Side-chain changes in a minibinder against p-hydroxylaminobenzoate lyase

The surface covered by the binder on p-hydroxylaminobenzoate lyase, from leotiomyceta, consisted mostly of loops, in which aromatic rings and prolines lay among charged side chains and exposed backbone groups. The binder was a helical protein of 63 residues. All structures and outcomes were computed rather than measured, reflecting how a predictive model rated each variant's interface.

Target sequence: MSPSALHPNHQKLIDRAREFIAEIENQTPGDELEARLNSEFGPGTPYYEDFSSLIRQGLANNEGWVSKEAIDGADFRLCDISLPSEDSKFFSILTVYLENNGYEHIAHVHPYGELNCVIPLDPSAEMRSSQGWQGAGWTSPEPGSHHAPSARGGGLIALTFLPAGRLVFKELDA

Starting binder sequence: MKNPKFLTKEEFYQFVAELSEEYDVEDAKLEMKLYRLASKADIKDEEDVEDTVEEIIEILKNQ

Modelled complex:
Amino acid sequence: MSPSALHPNHQKLIDRAREFIAEIENQTPGDELEARLNSEFGPGTPYYEDFSSLIRQGLANNEGWVSKEAIDGADFRLCDISLPSEDSKFFSILTVYLENNGYEHIAHVHPYGELNCVIPLDPSAEMRSSQGWQGAGWTSPEPGSHHAPSARGGGLIALTFLPAGRLVFKELDA
Amino acid sequence: MKNPKFLTKEEFYQFVAELSEEYDVEDAKLEMKLYRLASKADIKDEEDVEDTVEEIIEILKNQ
């Protein structure tokens, strides 16, 4: 039928993400939003658990829309979940698999900031944040920040939301 | 870019993203406004698309 049909769980993630985005789209990424995300949308809450469940299921079942496979020169993987579209309320949505230090030589600026839902695949995995290291929970780098993604303690998936979704500089093409 | 045509809305949104980068847009609300303008255009109506693109470019030139 449609050549653009997505795996059902991939589509479910986009649909659920759209609902989440409606809750936060008017706040600018940064420490205030990060605190709210961890307070209101942290582990044990419906959005977090649904994101975690869909991503873990996608990996465990090799569903194809999310992967842990490393890219050249880095210990992390990017998978596009959605480009800016009406369905994503014009956010880009992607997964980033990190296992240790990030992709240091592509230090690029995200001019509008980002939100990361941190989903540890190993229980001790943590993602670097402005306030130290974040296990299960959220980080939200502010507009104009340029941090290489970093992890410690094992592998994790960051489900990343980019407001207005401007394209990242092109060193990570698959 | 004289008579842009888009087969899908997603192509139009990608065009907006490329223009936003070309004009060094640094305000997410501005880029969101441009996506919303594109979303309202009828991509099967060439005149509507051309008018919308002209409006978008004018906004970018006057940012």
């Amino acid at each position: 039928m449609s050549p653009s049909a997505l795996h059902p769980n991939h589509q479910k993630l986009i649909d659920r993400a759209r609902e989440f985005i409606a809750e936060i789209e008017n706040q600018t990424p940064g420490d205030e939003l990060e605190a709210r995300l961890n307070s209101e949308f942290g582990p044990g809450t419906p959005y977090y658990e649904d994101f975690s469940s869909l991503i873990r299921q996608g990996l465990a079942n090799n569903e194809g829309w999310v992967s842990k496979e490393a890219i050249d020169g880095a210990d992390f993987r990017l998978c596009d979940i959605s480009l800016p579209s009406e369905d994503s309320k014009f956010f880009s949505i992607l997964t980033v698999y990190l296992e240790n230090n990030g992709y240091e030589h592509i230090a690029h600026v995200h001019p509008y900031g980002e939100l990361n839902c941190v989903i540890p695949l190993d229980p001790s995995a943590e993602m670097r944040s402005s306030q130290g290291w974040q296990g299960a929970g959220w980080t939200s780098p502010e507009p104009g920040s340029h941090h290489a993604p970093s992890a410690r303690g094992g592998g994790l998936i960051a489900l990343t939301f980019l407001p207005a979704g401007r394209l990242v500089f092109k060193e990570l093409d698959a | 870019m004289k008579n842009p045509k888009f087969l899908t809305k997603e192509e139009f949104y990608q065009f907006v993203a490329e223009l936003s980068e070309e004009y060094d847009v640094e305000d997410a609300k501005l880029e969101m406004k441009l996506y919303r303008l594109a979303s309202k255009a009828d991509i099967k109506d060439e005149e509507d698309v051309e008018d919308t693109v002209e409006e978008i470019i004018e906004i970018l030139k006057n940012q």

At the outset, Tyr13 in the binder's first helix rested on target Ser85 and Phe90, and Glu21 on target Arg166. In the following loop, the Val25 backbone hydrogen-bonded to target Tyr112 and Arg166. The second helix contributed Ala28, Glu31, Met32, Tyr35 and Ser39. Each step changed the best binder so far, called the parent, and was compared with it.

The first step combined Tyr13Phe, Gln14Ala and Tyr35His, and scored below the parent. Tyr35 had lain against target Pro84, Phe90 and Ala164, hydrogen-bonding to the Ala164 backbone, whereas Gln14 had no steady partner. The variant could not be placed reliably, and the loss of either tyrosine may have mattered.

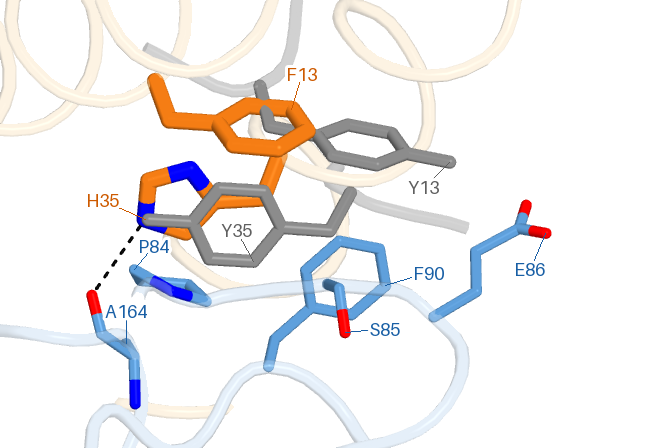
Tyr35His and Tyr13Phe near target Pro84, Ser85, Phe90 and Ala164, with old side chains gray, new ones orange and target residues blue. The close-ups each come from a single predicted structure, whose polar contacts are dashed; the text goes by what most predictions agree on, which may be fewer bonds.

Next came Asp24Thr and Glu26Lys in the loop, with Glu31Tyr, a set the calculation strongly disfavored. The loop residues had only grazed the target, but Glu31 had formed a hydrogen bond to target Tyr112 and a salt bridge with Arg166. No dependable arrangement emerged, perhaps because tyrosine could not replace that charge.

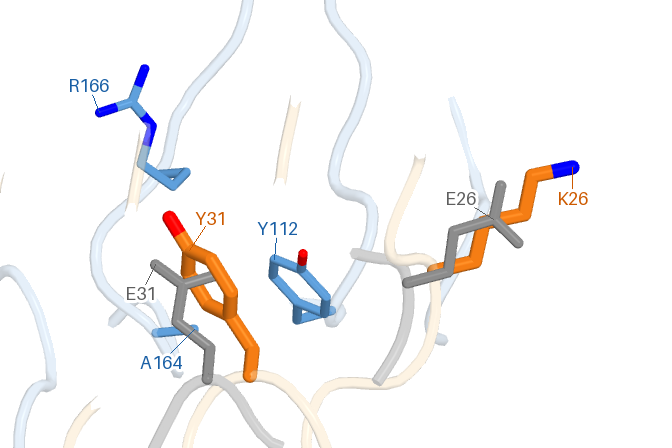
Glu31Tyr and Glu26Lys beside target Tyr112, Ala164 and Arg166.

At the same positions, Asp24Glu, Glu26Met and Glu31Gln scored below the parent. Glutamine keeps glutamate's shape and can hydrogen-bond, but cannot form a salt bridge with target Arg166. This explanation was tentative, since the new contacts were uncertain.

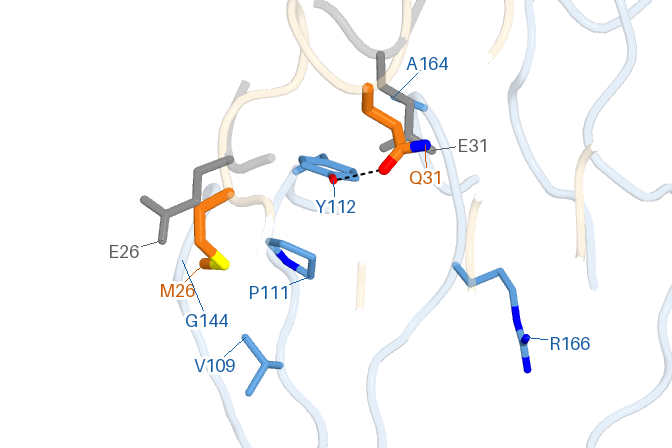
Glu31Gln and Glu26Met with target Pro111, Tyr112 and Arg166.

The single change Asp27Met scored far below the parent. This loop aspartate had only brushed target Tyr112, so its contacts did not explain why the variant lacked a convincing placement. Aspartates just ahead of a helix often stabilize its first turn, a role methionine might have filled poorly.

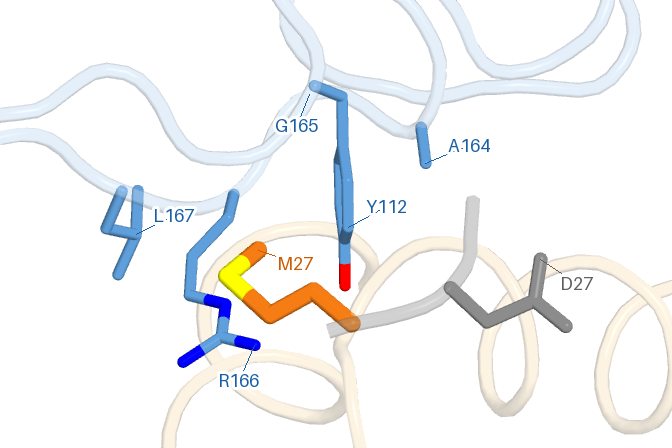
Asp27Met, laid onto the parent's pose, near target Tyr112 and Arg166.

Ala17Phe, Glu21Val and Ala28Leu together were strongly favored, and the variant became the parent. In the first helix, Phe17 reached target Arg166 where alanine had made no steady contact, while Val21 touched that arginine less than glutamate had. Leu28 kept alanine's contact with target Tyr112 and extended to Pro163. The Asp27 backbone gained a hydrogen bond to target Tyr112, although Met32 lost its packing against target Phe91, and Ser39 against target Glu86. Larger nonpolar side chains probably filled the interface better, but no single change could be credited.

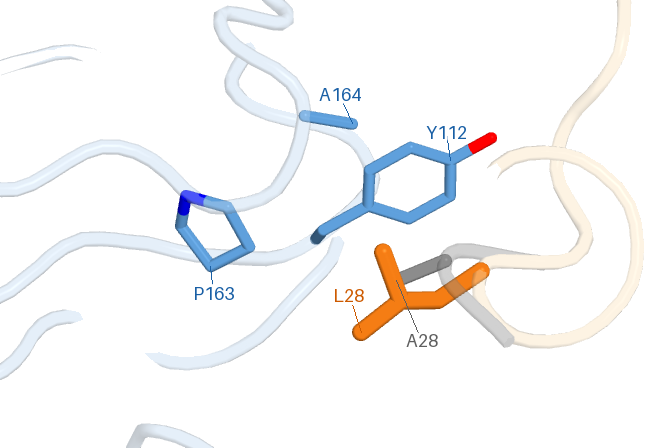
Ala28Leu beside target Tyr112, Pro163 and Ala164.

With Glu26Lys, Glu31Val and Glu46Ser, the design scored far below its new parent. Val31 still lay against target Tyr112 and Ala164, but without glutamate's hydrogen bond and salt bridge. The binder's loop also lost backbone hydrogen bonds to target Arg166 and Tyr112, and new packing by the first helix apparently did not compensate. Position 26 stayed peripheral, and position 46, in the third helix, stayed off the interface.

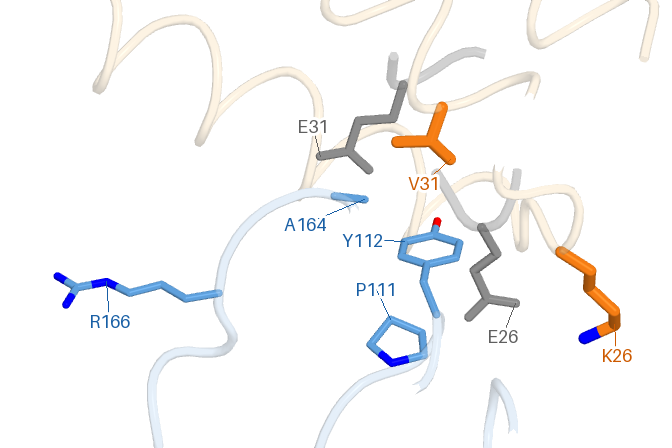
Glu31Val and Glu26Lys among target Pro111, Tyr112, Ala164 and Arg166.

Glu18Tyr, in the first helix, scored above the parent and was carried forward. Neither residue made steady contact with the target, but Gln14, a turn away, now rested on target Leu83. The benefit may therefore have been indirect, through the seating of the helix.

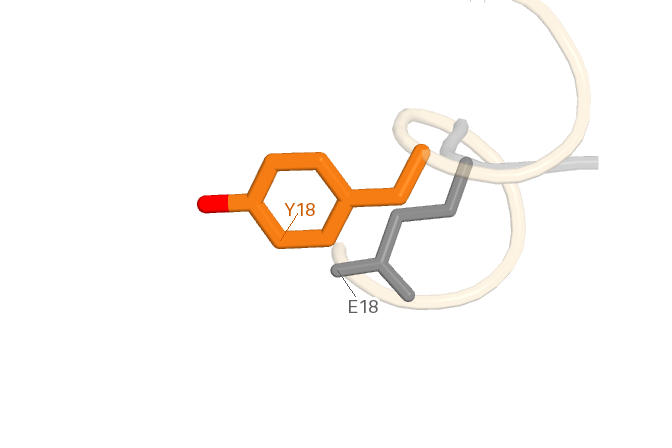
Glu18Tyr, with no target residue close enough to be drawn.

A step comprising Val21Ile, Glu26Ala and Asp27Glu was disfavored. Ile21 lay against target Arg166, as valine did in this parent, and Glu27 retained the backbone hydrogen bond to target Tyr112. Position 26 lost only a glancing contact with target Pro111, leaving the decline largely unexplained.

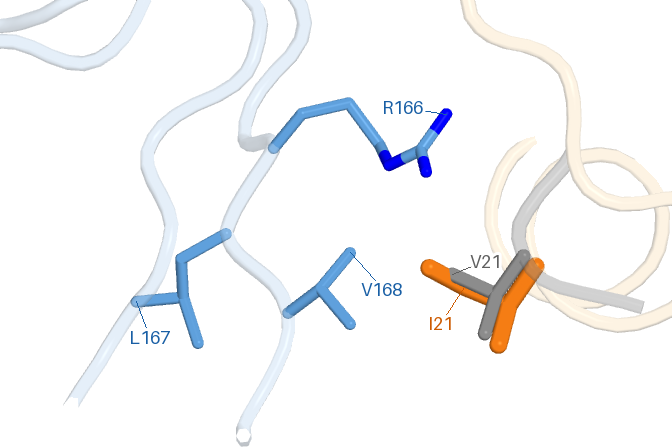
Val21Ile near target Arg166, Leu167 and Val168.

In the second helix, Leu28Phe, Glu31Tyr and Arg36Tyr scored far below the parent. Rings replaced both the leucine lying on target Tyr112 and Pro163 and the glutamate paired with target Arg166; Arg36 had merely skirted target Phe90. Crowding and lost charge were plausible causes, though the variant's position was unresolved.

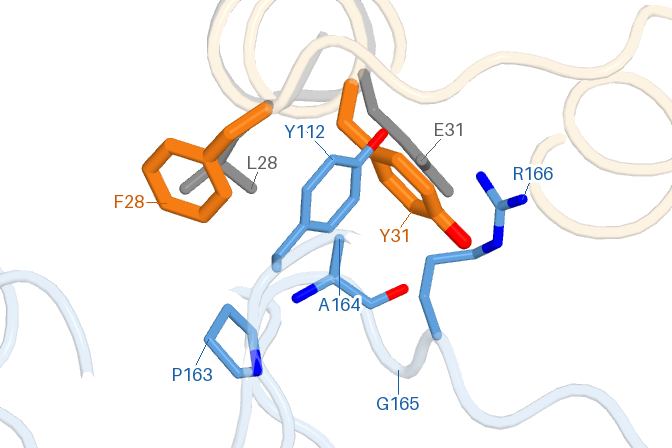
Glu31Tyr and Leu28Phe, laid onto the parent's pose, with target Tyr112, Pro163 and Arg166.

Met32Leu scored about level with the parent and was not retained. Leucine kept methionine's contact with target Phe90 but not with Ala164, while Ser39 gained a hydrogen bond to target Glu86. Either nonpolar side chain seemed adequate beside the aromatic ring.

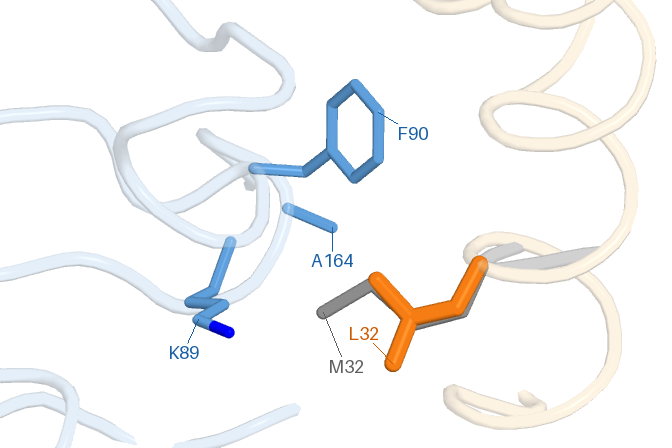
Met32Leu beside target Lys89, Phe90 and Ala164.

Ser39Ala, Ile43Leu and Asp51Glu were favored by the calculation, and all three passed into the parent. Ala39, like the serine before it, only grazed target Glu86 and Phe90. Positions 43, in a loop, and 51, in the third helix, had no steady target contact before or after. The contacts thus offered no explanation, although alanine and glutamate generally suit helices better than serine and aspartate.

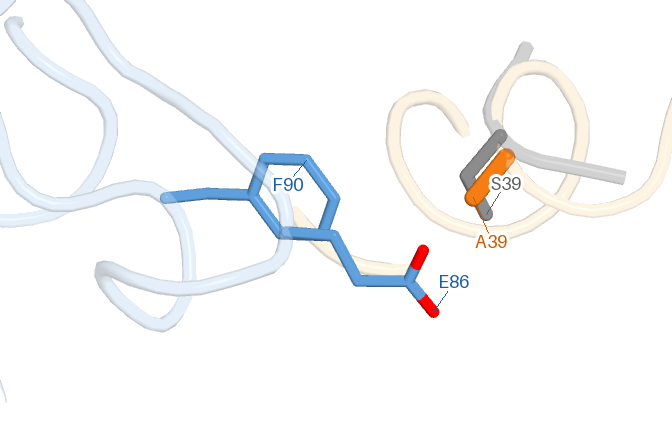
Ser39Ala near target Glu86 and Phe90.

When Val16Ile accompanied Glu26Lys and Glu31Val, the variant scored far below the parent. Position 16 remained off the interface, and Val31 kept only its packing against target Tyr112. The binder shifted, gaining some first-helix contacts, while Val21 and the Val25 backbone lost their hold on target Arg166.

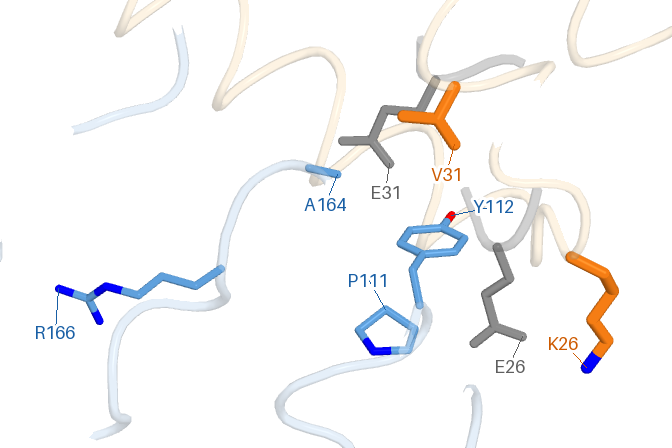
Glu31Val and Glu26Lys with target Pro111, Tyr112, Ala164 and Arg166.

The combination of Val21Tyr, Leu28Glu and Tyr35Gln was strongly disfavored. It altered residues that had packed against target Arg166, Pro163 and Phe90, respectively, and gave no trustworthy complex. Burying a charge in place of Leu28 could have been costly, as could removing the Tyr35 ring.

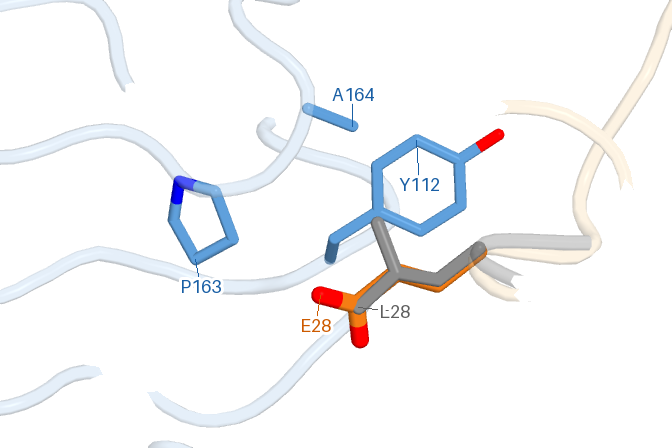
Leu28Glu beside target Tyr112, Pro163 and Ala164.

Tyr35Gln was then made alone, and it scored far below the parent. This change was enough to leave the binder without a reliable placement. Glutamine can donate a hydrogen bond, but presumably could not both cover target Pro84 and Phe90 and reach the Ala164 backbone as tyrosine had.

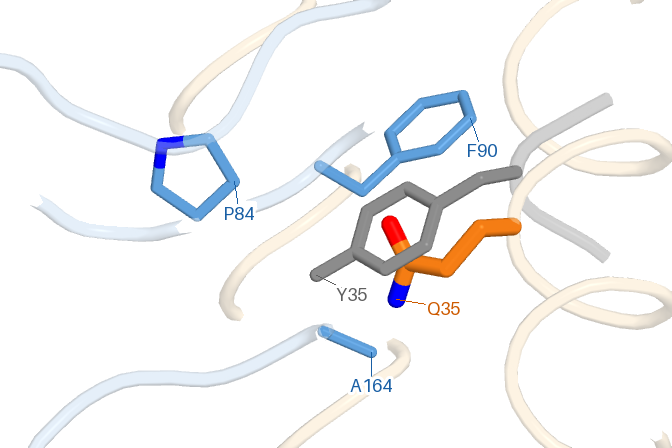
Tyr35Gln among target Pro84, Phe90 and Ala164.

Met32Leu, repeated on the current parent, made no appreciable difference and was set aside. Leucine again held target Phe90 and gave up Ala164, and this time Glu31 lost its packing against target Tyr112. Methionine's extra reach appeared dispensable.

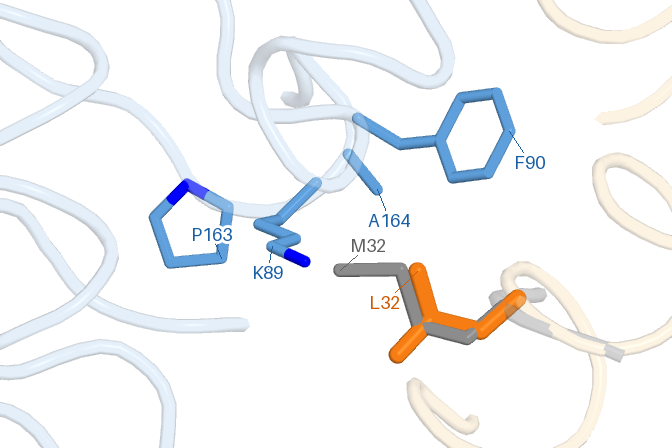
Met32Leu with target Lys89, Phe90, Pro163 and Ala164.

The next step introduced Glu26Phe, Glu31Gln and Tyr35Ile, which the calculation strongly disfavored. The new contacts could not be established, but glutamine lacked the charge to pair with target Arg166, and isoleucine had no hydroxyl for the target Ala164 backbone. Either loss probably mattered more than the change at peripheral position 26.

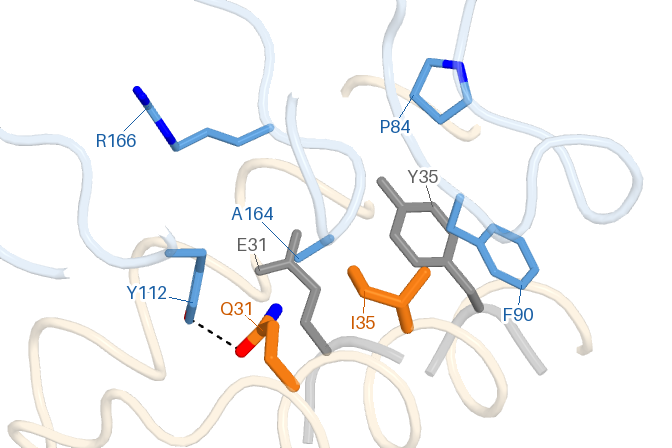
Glu31Gln and Tyr35Ile near target Pro84, Phe90, Tyr112, Ala164 and Arg166.

On its own, Glu31Val scored far below the parent. Valine still touched target Tyr112, but the hydrogen bond and salt bridge disappeared, as did the contacts of Val21 and the Val25 backbone with target Arg166. This suggested that glutamate also positioned the arginine for other binder residues, and that Glu31Val could have accounted for both earlier declines involving it.

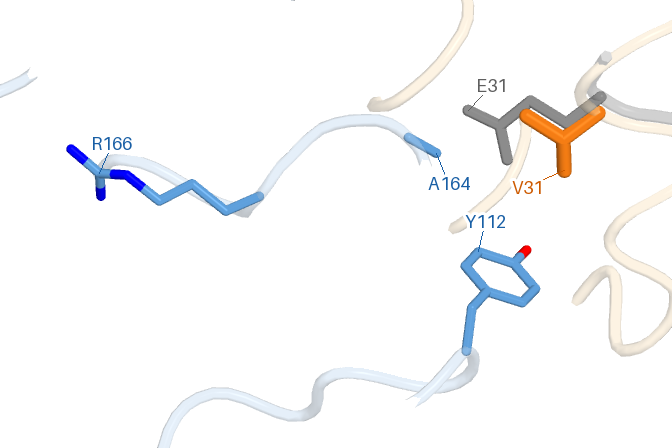
Glu31Val beside target Tyr112, Ala164 and Arg166.

Glu10Asp, Tyr13His and Arg36Glu were strongly disfavored as a group. Glu10 and Arg36 had been at the fringe of the interface, whereas Tyr13 had covered target Ser85 and Phe90. The smaller, more polar histidine may have suited that patch less well, but the variant's placement was uncertain and the three effects were inseparable.

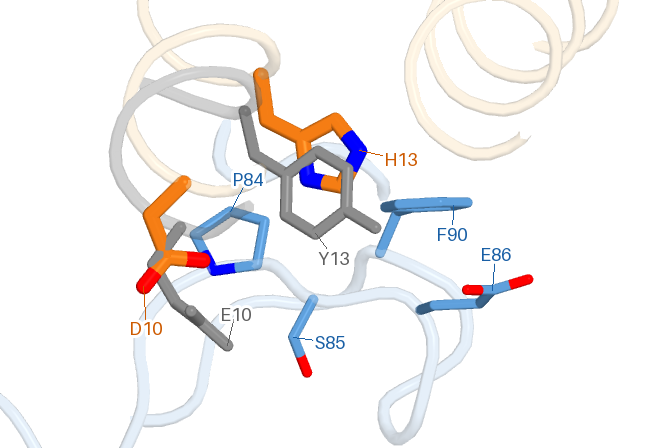
Tyr13His and Glu10Asp with target Pro84, Ser85, Glu86 and Phe90.

The best design overall carried Ala17Phe, Glu18Tyr, Glu21Val, Ala28Leu, Ser39Ala, Ile43Leu and Asp51Glu. It scored far above the starting binder, and its interface was predicted with confidence.

Final binder sequence: MKNPKFLTKEEFYQFVFYLSVEYDVEDLKLEMKLYRLAAKADLKDEEDVEETVEEIIEILKNQ

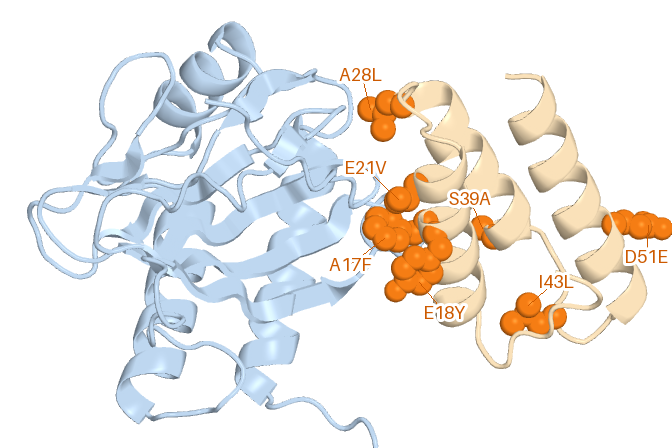
The final complex, with the target pale blue, the binder pale orange and side chains that differ from the start as orange spheres.

The predictions favored a binder anchored by glutamate at position 31, engaging target Tyr112 and Arg166, and tyrosine at 35, covering target Pro84 and Phe90 while hydrogen-bonding to the Ala164 backbone. Around these they favored nonpolar packing, with Phe17 and Val21 against target Arg166 and Leu28 against target Tyr112 and Pro163, although these three were supported only as a set. Beside target Phe90, position 32 accepted methionine or leucine, and tyrosine remained the safest choice at 13, though it was never varied alone. The backbone at Val25 and Asp27 supplied further hydrogen bonds, and Tyr18 helped without a steady contact of its own.

The clearest things to avoid were removing the charge at 31, replacing the tyrosine at 35 and putting methionine in place of Asp27. Charged or aromatic residues at 28 were also disfavored, though only alongside other damaging changes.